Client: The target is glucosamine 6-phosphate N-acetyltransferase from Anaeramoeba flamelloides: MEIELKWIDTEEPLFEQVKTHRWINLLQPLGMPFDYIEGPNDRHPNSFHLVALRDDKVVGSCSLISVEGSDRAKFYQMSVKKEFRGKGIGKKILLEVISTLKEKKKIKTKNKLFEKKINVLFCNGIQFAIRFYERLNFKKVGEMFVQGGYEHYKMEYDLNL

The starting nanobody, numbered sequentially along its chain, is: QVQLVESGGGLVQAGGSLRLSCAASGRTSSIQVIGWFRQAPGKEREIVGAINLDDGGTYYADSVRGRVTISRDYAQNTVYLQMNSLKPEDTAVYYCAAGKDNSWYLVREPKNYDYWGQGTQVTVSS

Predicted complex (target, then binder):
């Protein structure tokens, strides 16, 4: 199975496919509002979107924002197309994010460049995805909380391990 | 217990600028969002904008988009609202508020916020 990983920004046409992908494979199944397909973070100068492609179609995505004034980055809206689940695509996406940040690689898109030292990668992990993150050596931090009607834990990865 | 203190309000001529500050103290570790609200006489309290304390993402109401900026000084636990090109209709009491849920579709709702400052008056003269 040939999967291409590509960093994009929101000014690239492929981002429209990312929004459709988010709706179908993440947001609609969770009963989330349609307007959540694009949030305030997506167009932030410090935001970048990693896309998994097969035959030029989005089969997975994850978004990353570098937190202003800190050494932390958050990933969010992680999803894999239903037909492609269980095939390691989510792992491939997250390992690429980790590798990029850990090795201090530049993130370059058509319109943006990011190169900043990040020490902690985190997300607000929905309860049913916690084991997936734990298998990738993320750790739960703090207590369970409810966000958007679902149970979550903050999940952190120390990039200096 | 979280305490929020606004400052920086006052009288300004139309077209002018003001910067409001919101200093947070107390048990702030559970706070995930700071919102700026305003209430004009005879009107309901409305969102101006919000900042997600997890990731620094910002939201702005359409009525102020392009004229306001929210920023933070994480070291001093302070959030700022910079307002430019002020209009008489911006006259209101401005409140900062702190909440535990930073879901962006909830940040517009006053009920999402558990702690409120006392407010600071902004008056824009014509």
């Amino acid at each position: 199975m040939e999967i291409e990983l590509k960093w994009i920004d929101t000014e690239e046409p492929l981002f429209e496919q990312v929004k459709t992908h988010r709706w179908i494979n993440l947001l609609q199944p969770l009963g989330m509002p349609f307007d959540y397909i694009e949030g305030p973070n997506d167009r932030h100068p410090n935001s970048f979107h990693l896309v998994a492609l097969r035959d030029d179609k989005v089969v997975g995505s994850c978004s990353l924002i570098s937190v202003e004034g800190s050494d932390r980055a958050k990933f969010y809206q992680m999803s894999v197309k239903k037909e492609f689940r269980g095939k390691g695509i989510g792992k491939k996406i997250l390992l690429e994010v980790i590798s990029t940040l850990k090795e201090k690689k530049k993130i370059k898109t058509k319109n943006k460049l990011f190169e900043k030292k990040i020490n902690v990668l985190f997300c607000n992990g929905i309860q049913f995805a916690i084991r997936f993150y734990e298998r990738l050596n993320f750790k739960k931090v703090g207590e369970m909380f409810v966000q958007g009607g679902y149970e979550h834990y903050k999940m952190e990865y120390d990039l200096n391990l | 217990q979280v305490q929020l203190v606004e400052s920086g309000g006052g009288l300004v001529q139309a077209g002018g600028s003001l910067r409001l500050s919101c200093a947070a103290s107390g048990r702030t570790s559970s706070i995930q969002v700071i919102g700026w609200f305003r209430q004009a006489p005879g009107k309901e309290r409305e969102i101006v904008g919000a900042i997600n304390l997890d990731d620094g993402g910002t939201y702005y109401a359409d009525s102020v988009r392009g004229r306001v900026t929210i920023s933070r000084d994480y070291a001093q636990n302070t959030v700022y609202l910079q307002m430019n090109s002020l209009k008489p209709e911006d006259t209101a009491v401005y409140y900062c508020a702190a909440g535990k849920d930073n879901s962006w579709y909830l940040v517009r709702e006053p009920k999402n916020y558990d702690y409120w400052g006392q407010g600071t008056q902004v008056t824009v003269s014509s």

Consultant: Every structure and binding effect here is a prediction from computer-built interfaces, not a measurement.

Client: True or false: the D55T variant and the starting design bind the target about equally.

Consultant: False; the variant is predicted to bind far worse. The binder's Asp55, in CDR2, lies against the target's Lys74, forms a salt bridge with it and hydrogen bonds to the target's Asn41. With threonine, no reliable binding position emerges. This shorter, uncharged side chain cannot pair with lysine's positive charge, which may explain the loss.

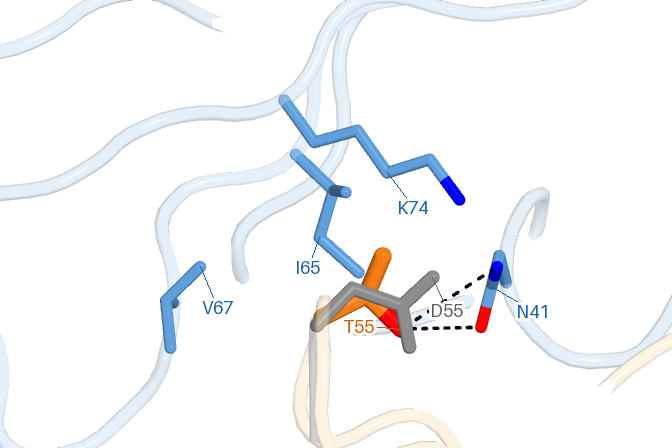
D55T near the target's Asn41 and Lys74, with the old side chain gray, the new one orange and target residues blue. Only one of the repeated predictions is pictured each time, with dashes for its possible hydrogen bonds; some don't hold up in repeat predictions, and the text doesn't count them.

Client: Is the binder improved by G56F?

Consultant: It appears not; predicted binding hardly changes. Gly56, in CDR2, has no lasting contact with the target, while phenylalanine rests against the target's Val67. There seems to be room for a ring, but the hydrophobic contact brings no net gain, so the starting design remains the running best.

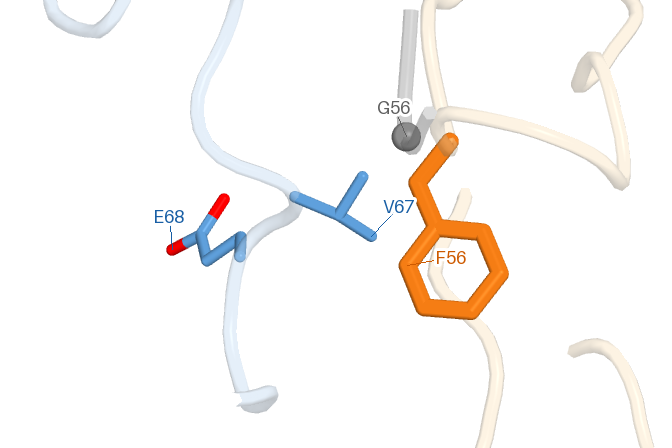
G56F beside the target's Val67 and Glu68.

Client: Good or bad for binding: W104L?

Consultant: Bad, according to the prediction. Trp104, in CDR3, spreads across the target's Asp35, Tyr36, Gly39 and Pro40, whereas the leucine variant cannot be placed with confidence. Leucine is hydrophobic too, but probably cannot cover this patch as a broad, flat ring does. Trp104 stays.

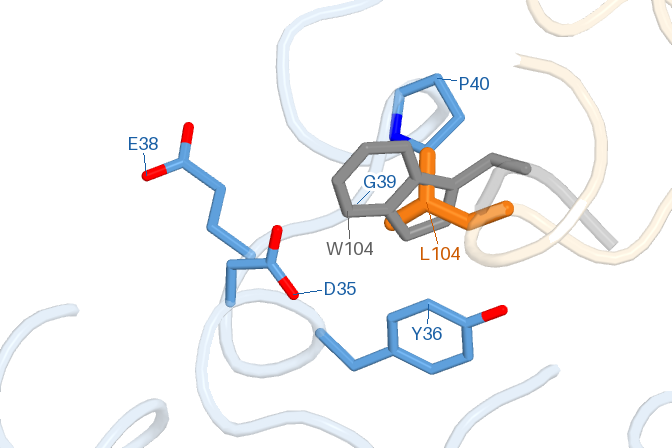
W104L with the target's Asp35, Tyr36, Gly39 and Pro40.

Client: Assume Q32M and S103A are introduced together. Is binding predicted to drop?

Consultant: No, it's predicted to rise, and this design becomes the running best. In CDR1, Gln32 has no steady contact, and methionine just grazes the target's Asn124. In CDR3, alanine brushes the target's Gln147 and Gly148 much as Ser103 does. The binder's Asp54 meanwhile loses its contact with the target's Phe122 and its salt bridge to Lys154. These contacts don't explain the gain, and neither mutation can be credited alone.

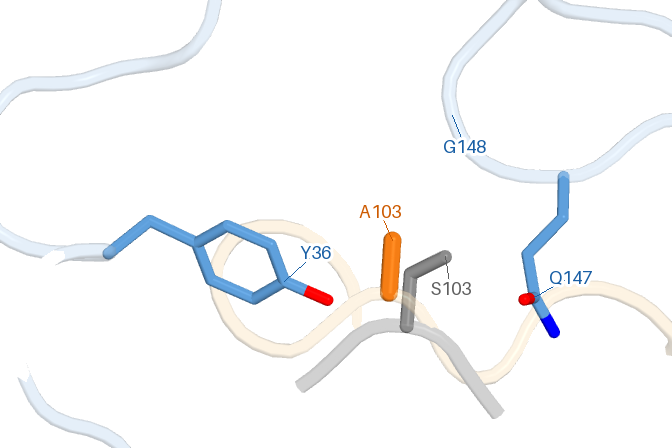
S103A near the target's Tyr36, Gln147 and Gly148.

Client: Rank D55K against the running best. Which binds more strongly?

Consultant: The running best, by a wide predicted margin. Asp55's links to the target's Lys74 and Asn41 give way to a model with no dependable fit. The mutation puts a long, positive side chain where the target already presents one, so repulsion is a likely contributor.

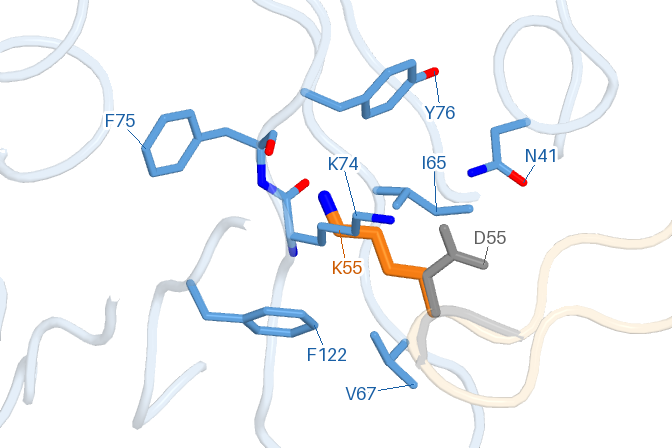
D55K laid onto the earlier design's pose, near the target's Asn41, Lys74 and Phe122.

Client: Would D55N strengthen the binder's grip?

Consultant: No, the predicted grip is far weaker, and again the binder's placement is uncertain. Asparagine is nearly the shape of aspartate and could still hydrogen bond to the target's Asn41, but it cannot form a salt bridge with Lys74. Together with threonine and lysine, it suggests that the negative charge is what matters, so Asp55 stays.

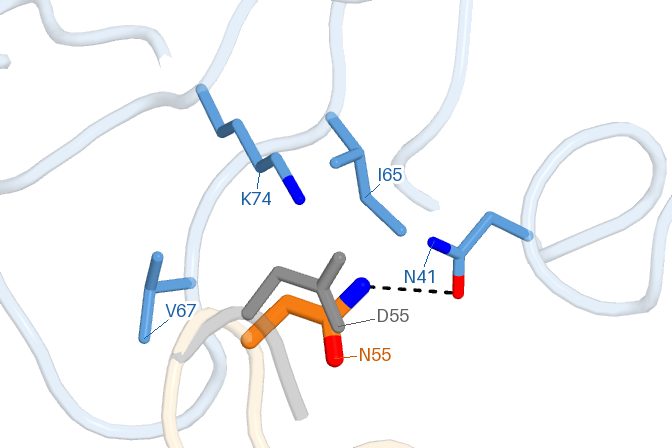
D55N beside the target's Asn41 and Lys74.

Client: Here is a claim: the D101W variant and the running best bind about equally. True or false?

Consultant: False; the variant is predicted to bind better and takes over as the running best. Asp101, in CDR3, sits against the target's Gln147 and hydrogen bonds to the Gly148 backbone. Tryptophan only skims the target's Val146 and Gln147, but other contacts appear: the binder's Met32 meets the target's Phe145, Asp54 regains Phe122, and Asn102 hydrogen bonds to Asn124. The binder's Tyr59 loses the target's Pro40. The benefit may be indirect, with the large ring settling the neighboring loops.

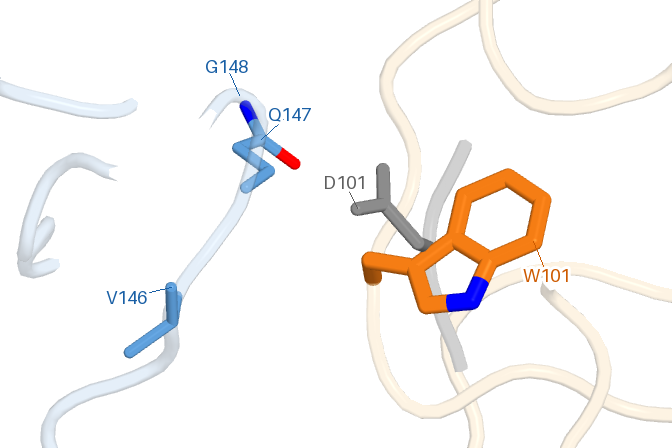
D101W alongside the target's Val146, Gln147 and Gly148.

Client: Does W101S improve the binder?

Consultant: It appears not; predicted binding worsens sharply. Serine keeps a faint contact with the target's Gln147 but none with Val146. The binder's Met32 leaves the target's Phe145, and Asn102 gives up its bond to Asn124 and its backbone bond to Gln147, gaining a different bond to Gln147. This fits the idea that tryptophan's bulk supports contacts around it, and Trp101 is kept.

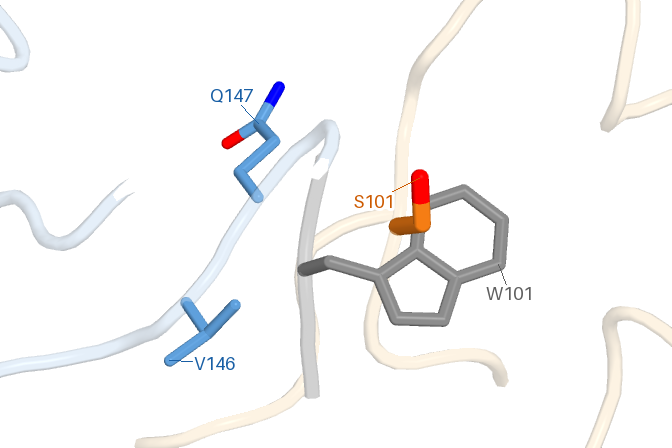
W101S next to the target's Val146 and Gln147.

Client: Is G57A good or bad for binding?

Consultant: Bad, with a large predicted loss. Glycine and alanine at this CDR2 position both make only glancing contact with the target's Asn41, while the binder's Asn102 switches a hydrogen bond from the target's Asn124 to Gln147. That hardly accounts for so big a drop. Glycine may allow a loop shape that alanine disfavors, and it stays.

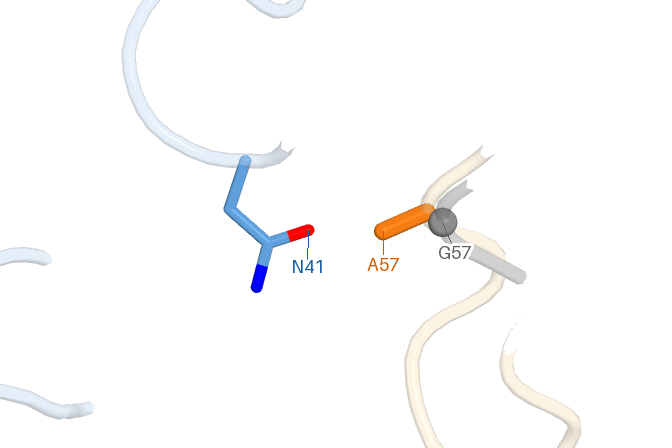
G57A near the target's Asn41.

Client: Suppose N102T is introduced. Is binding predicted to drop?

Consultant: No, it's predicted to stay about level. Asn102, in CDR3, hydrogen bonds to the target's Asn124 and, through a backbone bond, to Gln147. Threonine keeps the backbone bond and replaces the other with a second bond to Gln147. One small polar residue seems able to stand in for another, and the running best keeps Asn102.

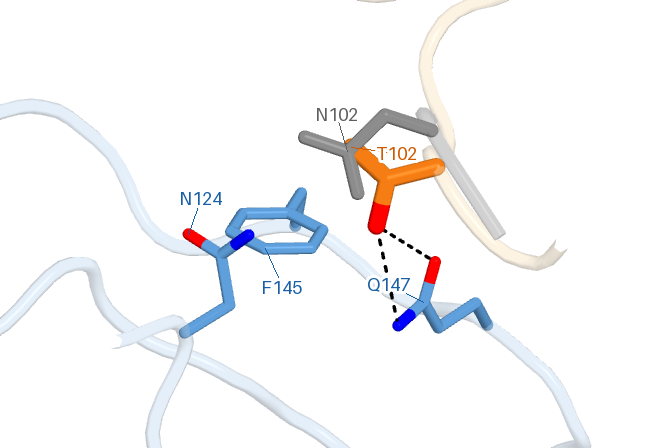
N102T among the target's Asn124, Phe145 and Gln147.

Client: Which binds more strongly, the running best or a design with M32L and G57A?

Consultant: The running best is predicted to be far stronger. Its Met32 leans on the target's Phe145 and its Gly57 grazes Asn41, while the variant has no trustworthy binding position. G57A already does badly alone, so this says little about leucine at position 32. Neither mutation is kept.

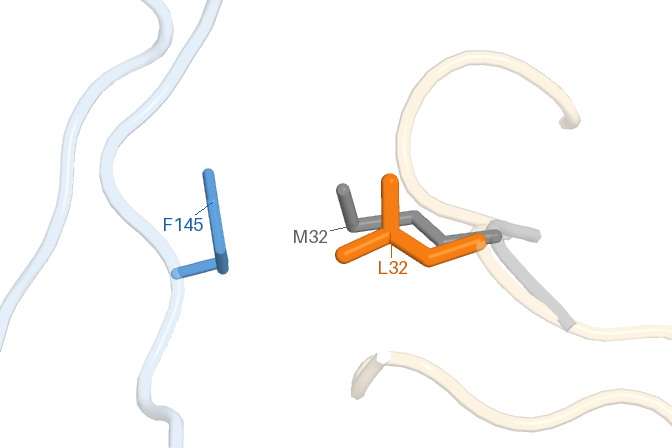
M32L beside the target's Phe145.

Client: Would G57S with W101D strengthen the grip?

Consultant: No, the pair is predicted to weaken it. Ser57 turns glycine's slight contact with the target's Asn41 into a hydrogen bond, and Asp101 recovers its contact with Gln147 and its bond to the Gly148 backbone. However, the binder's Asp54 loses the target's Phe122, and Asn102 loses its bonds to Asn124 and Gln147. Giving up Trp101 is a plausible cause, though serine's share is unknown. Both are set aside.

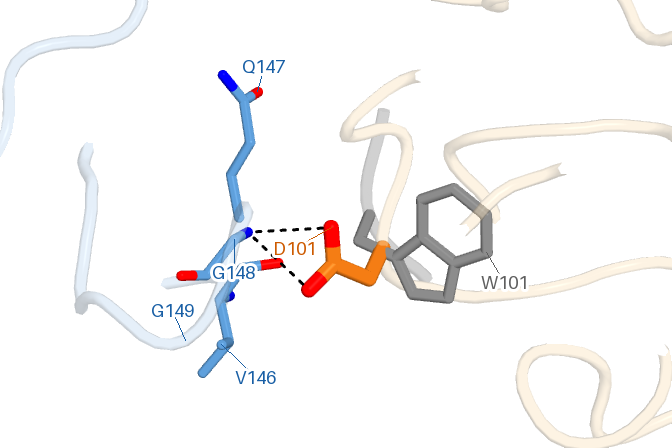
W101D near the target's Val146, Gln147 and Gly148.

Client: True or false: the G56N variant and the running best bind about equally.

Consultant: False; predicted binding improves, making this the new running best. Where Gly56 has no steady partner, asparagine hydrogen bonds to the backbone of the target's Glu68. Phenylalanine's contact with Val67 brings no gain in the earlier design, so this target loop seems to reward a polar bond more than added bulk.

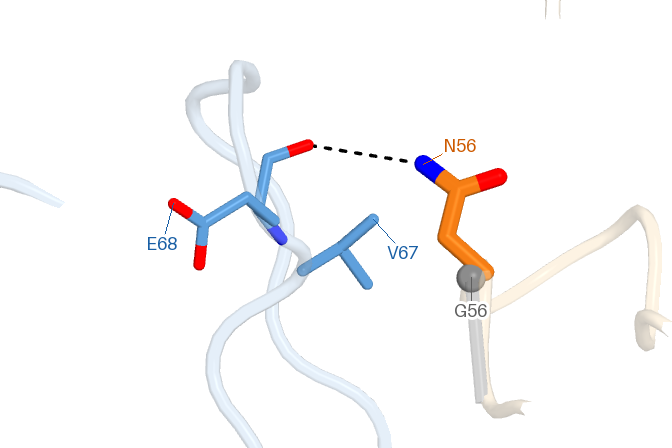
G56N beside the target's Val67 and Glu68.

Client: Is the binder improved by S29L together with D55T?

Consultant: It appears not; predicted binding is far worse. Neither serine nor leucine at position 29, in CDR1, holds a contact with the target. Thr55 still lies against the target's Lys74 but lacks the salt bridge and the bond to Asn41, and the binder's Asp54 loses its bond to Asn124. D55T is the likely cause, given its effect alone, and neither mutation carries forward.

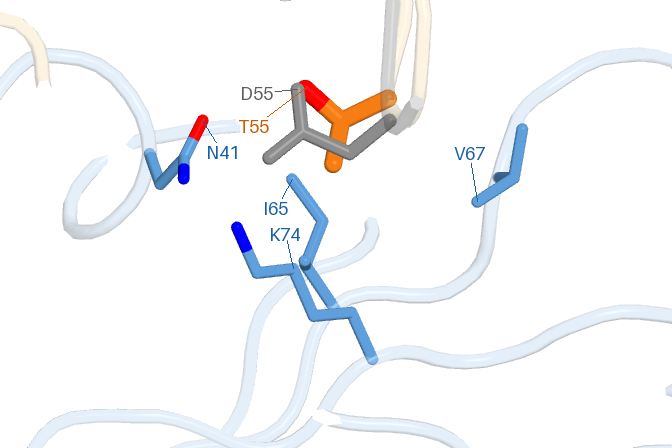
D55T with the target's Asn41 and Lys74.

Client: Good or bad for binding: A103F?

Consultant: Bad, and by a large predicted margin. In the running best, Ala103 nestles against the target's Gln147 and forms a backbone hydrogen bond with it. Phenylalanine reaches the target's Met32, Tyr36, Gln147 and Gly148, but that bond disappears. The ring may wedge CDR3 out of position despite touching more of the target, so alanine stays.

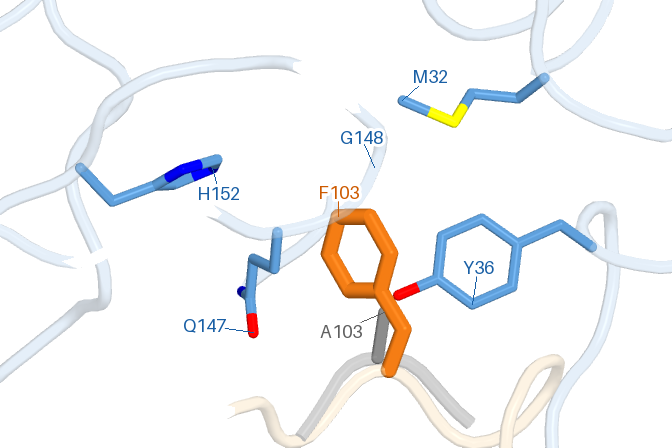
A103F among the target's Met32, Tyr36, Gln147 and Gly148.

Client: Assume M32N is introduced. Is binding predicted to drop?

Consultant: Yes, it's predicted to drop steeply. The binder's Met32 rests on the target's Phe145, whereas the asparagine variant finds no convincing fit. A long, flexible, nonpolar side chain suits an aromatic ring, and asparagine is probably too short and polar to replace it. Met32 stays.

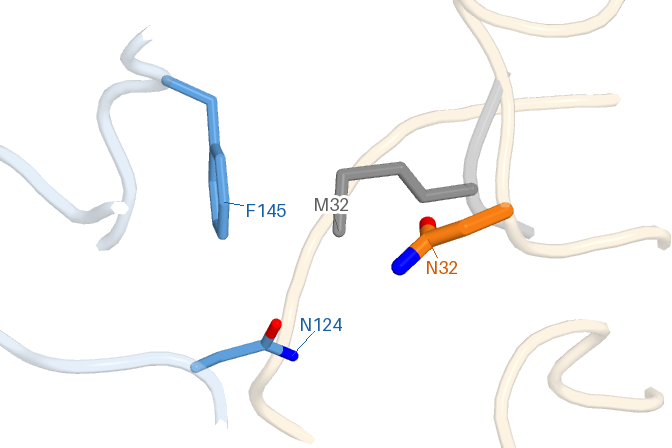
M32N near the target's Asn124 and Phe145.

Client: Rank N102Y against the running best. Which binds more strongly?

Consultant: The running best is far ahead in the prediction. Tyrosine keeps the backbone bond to the target's Gln147 but loses Asn102's bond to Asn124. Threonine gives up that bond too without harm, so tyrosine's size, or its lack of a replacement bond, is the likelier problem.

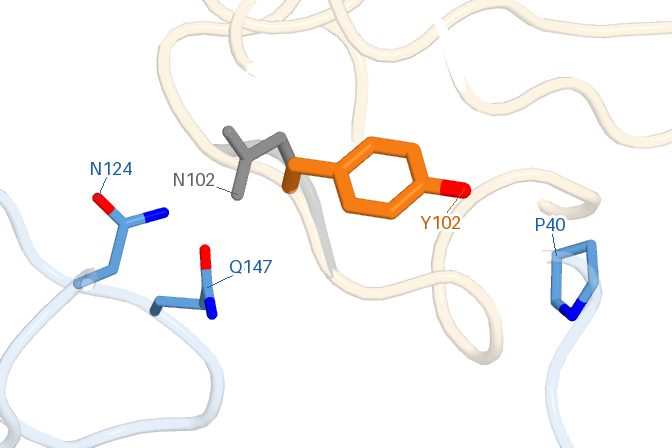
N102Y with the target's Pro40, Asn124 and Gln147.

Client: Which design is best overall?

Consultant: The one carrying Q32M, G56N, D101W and S103A. It is predicted to bind far better than the starting design, with moderate confidence in the modelled interface.

Its sequence is: QVQLVESGGGLVQAGGSLRLSCAASGRTSSIMVIGWFRQAPGKEREIVGAINLDDNGTYYADSVRGRVTISRDYAQNTVYLQMNSLKPEDTAVYYCAAGKWNAWYLVREPKNYDYWGQGTQVTVSS

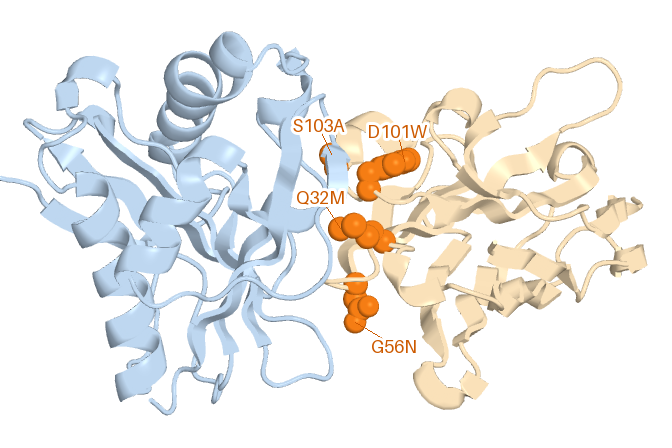
The whole final complex, with the target pale blue, the binder pale orange and the side chains that differ from the start as orange spheres.

Client: What does this target want from a binder?

Consultant: The predictions favor an acidic anchor in CDR2. The binder's Asp54 and Asp55 both form salt bridges with the target's Lys74; Asp54 also engages Phe122 and Asn124, and Asp55 bonds to Asn41. Beside them, asparagine at 56 reaches the target's Glu68 backbone, and glycine is the safest choice at 57.

In CDR3, they favor small residues between large aromatic ones. A compact polar side chain at 102 and alanine at 103 hold backbone bonds with the target's Gln147. Trp104 covers the target's Asp35, Tyr36, Gly39 and Pro40, while Tyr105, which no design varies, lies against the target's Met32, Pro33 and Tyr36. Tryptophan is preferred at 101 despite little direct contact. In CDR1, methionine at 32 supplies a nonpolar partner for the target's Phe145.

The predictions argue against removing or reversing the charge at 55, shrinking either tryptophan, putting aromatic rings at 102 or 103, and using alanine at 57 or asparagine at 32.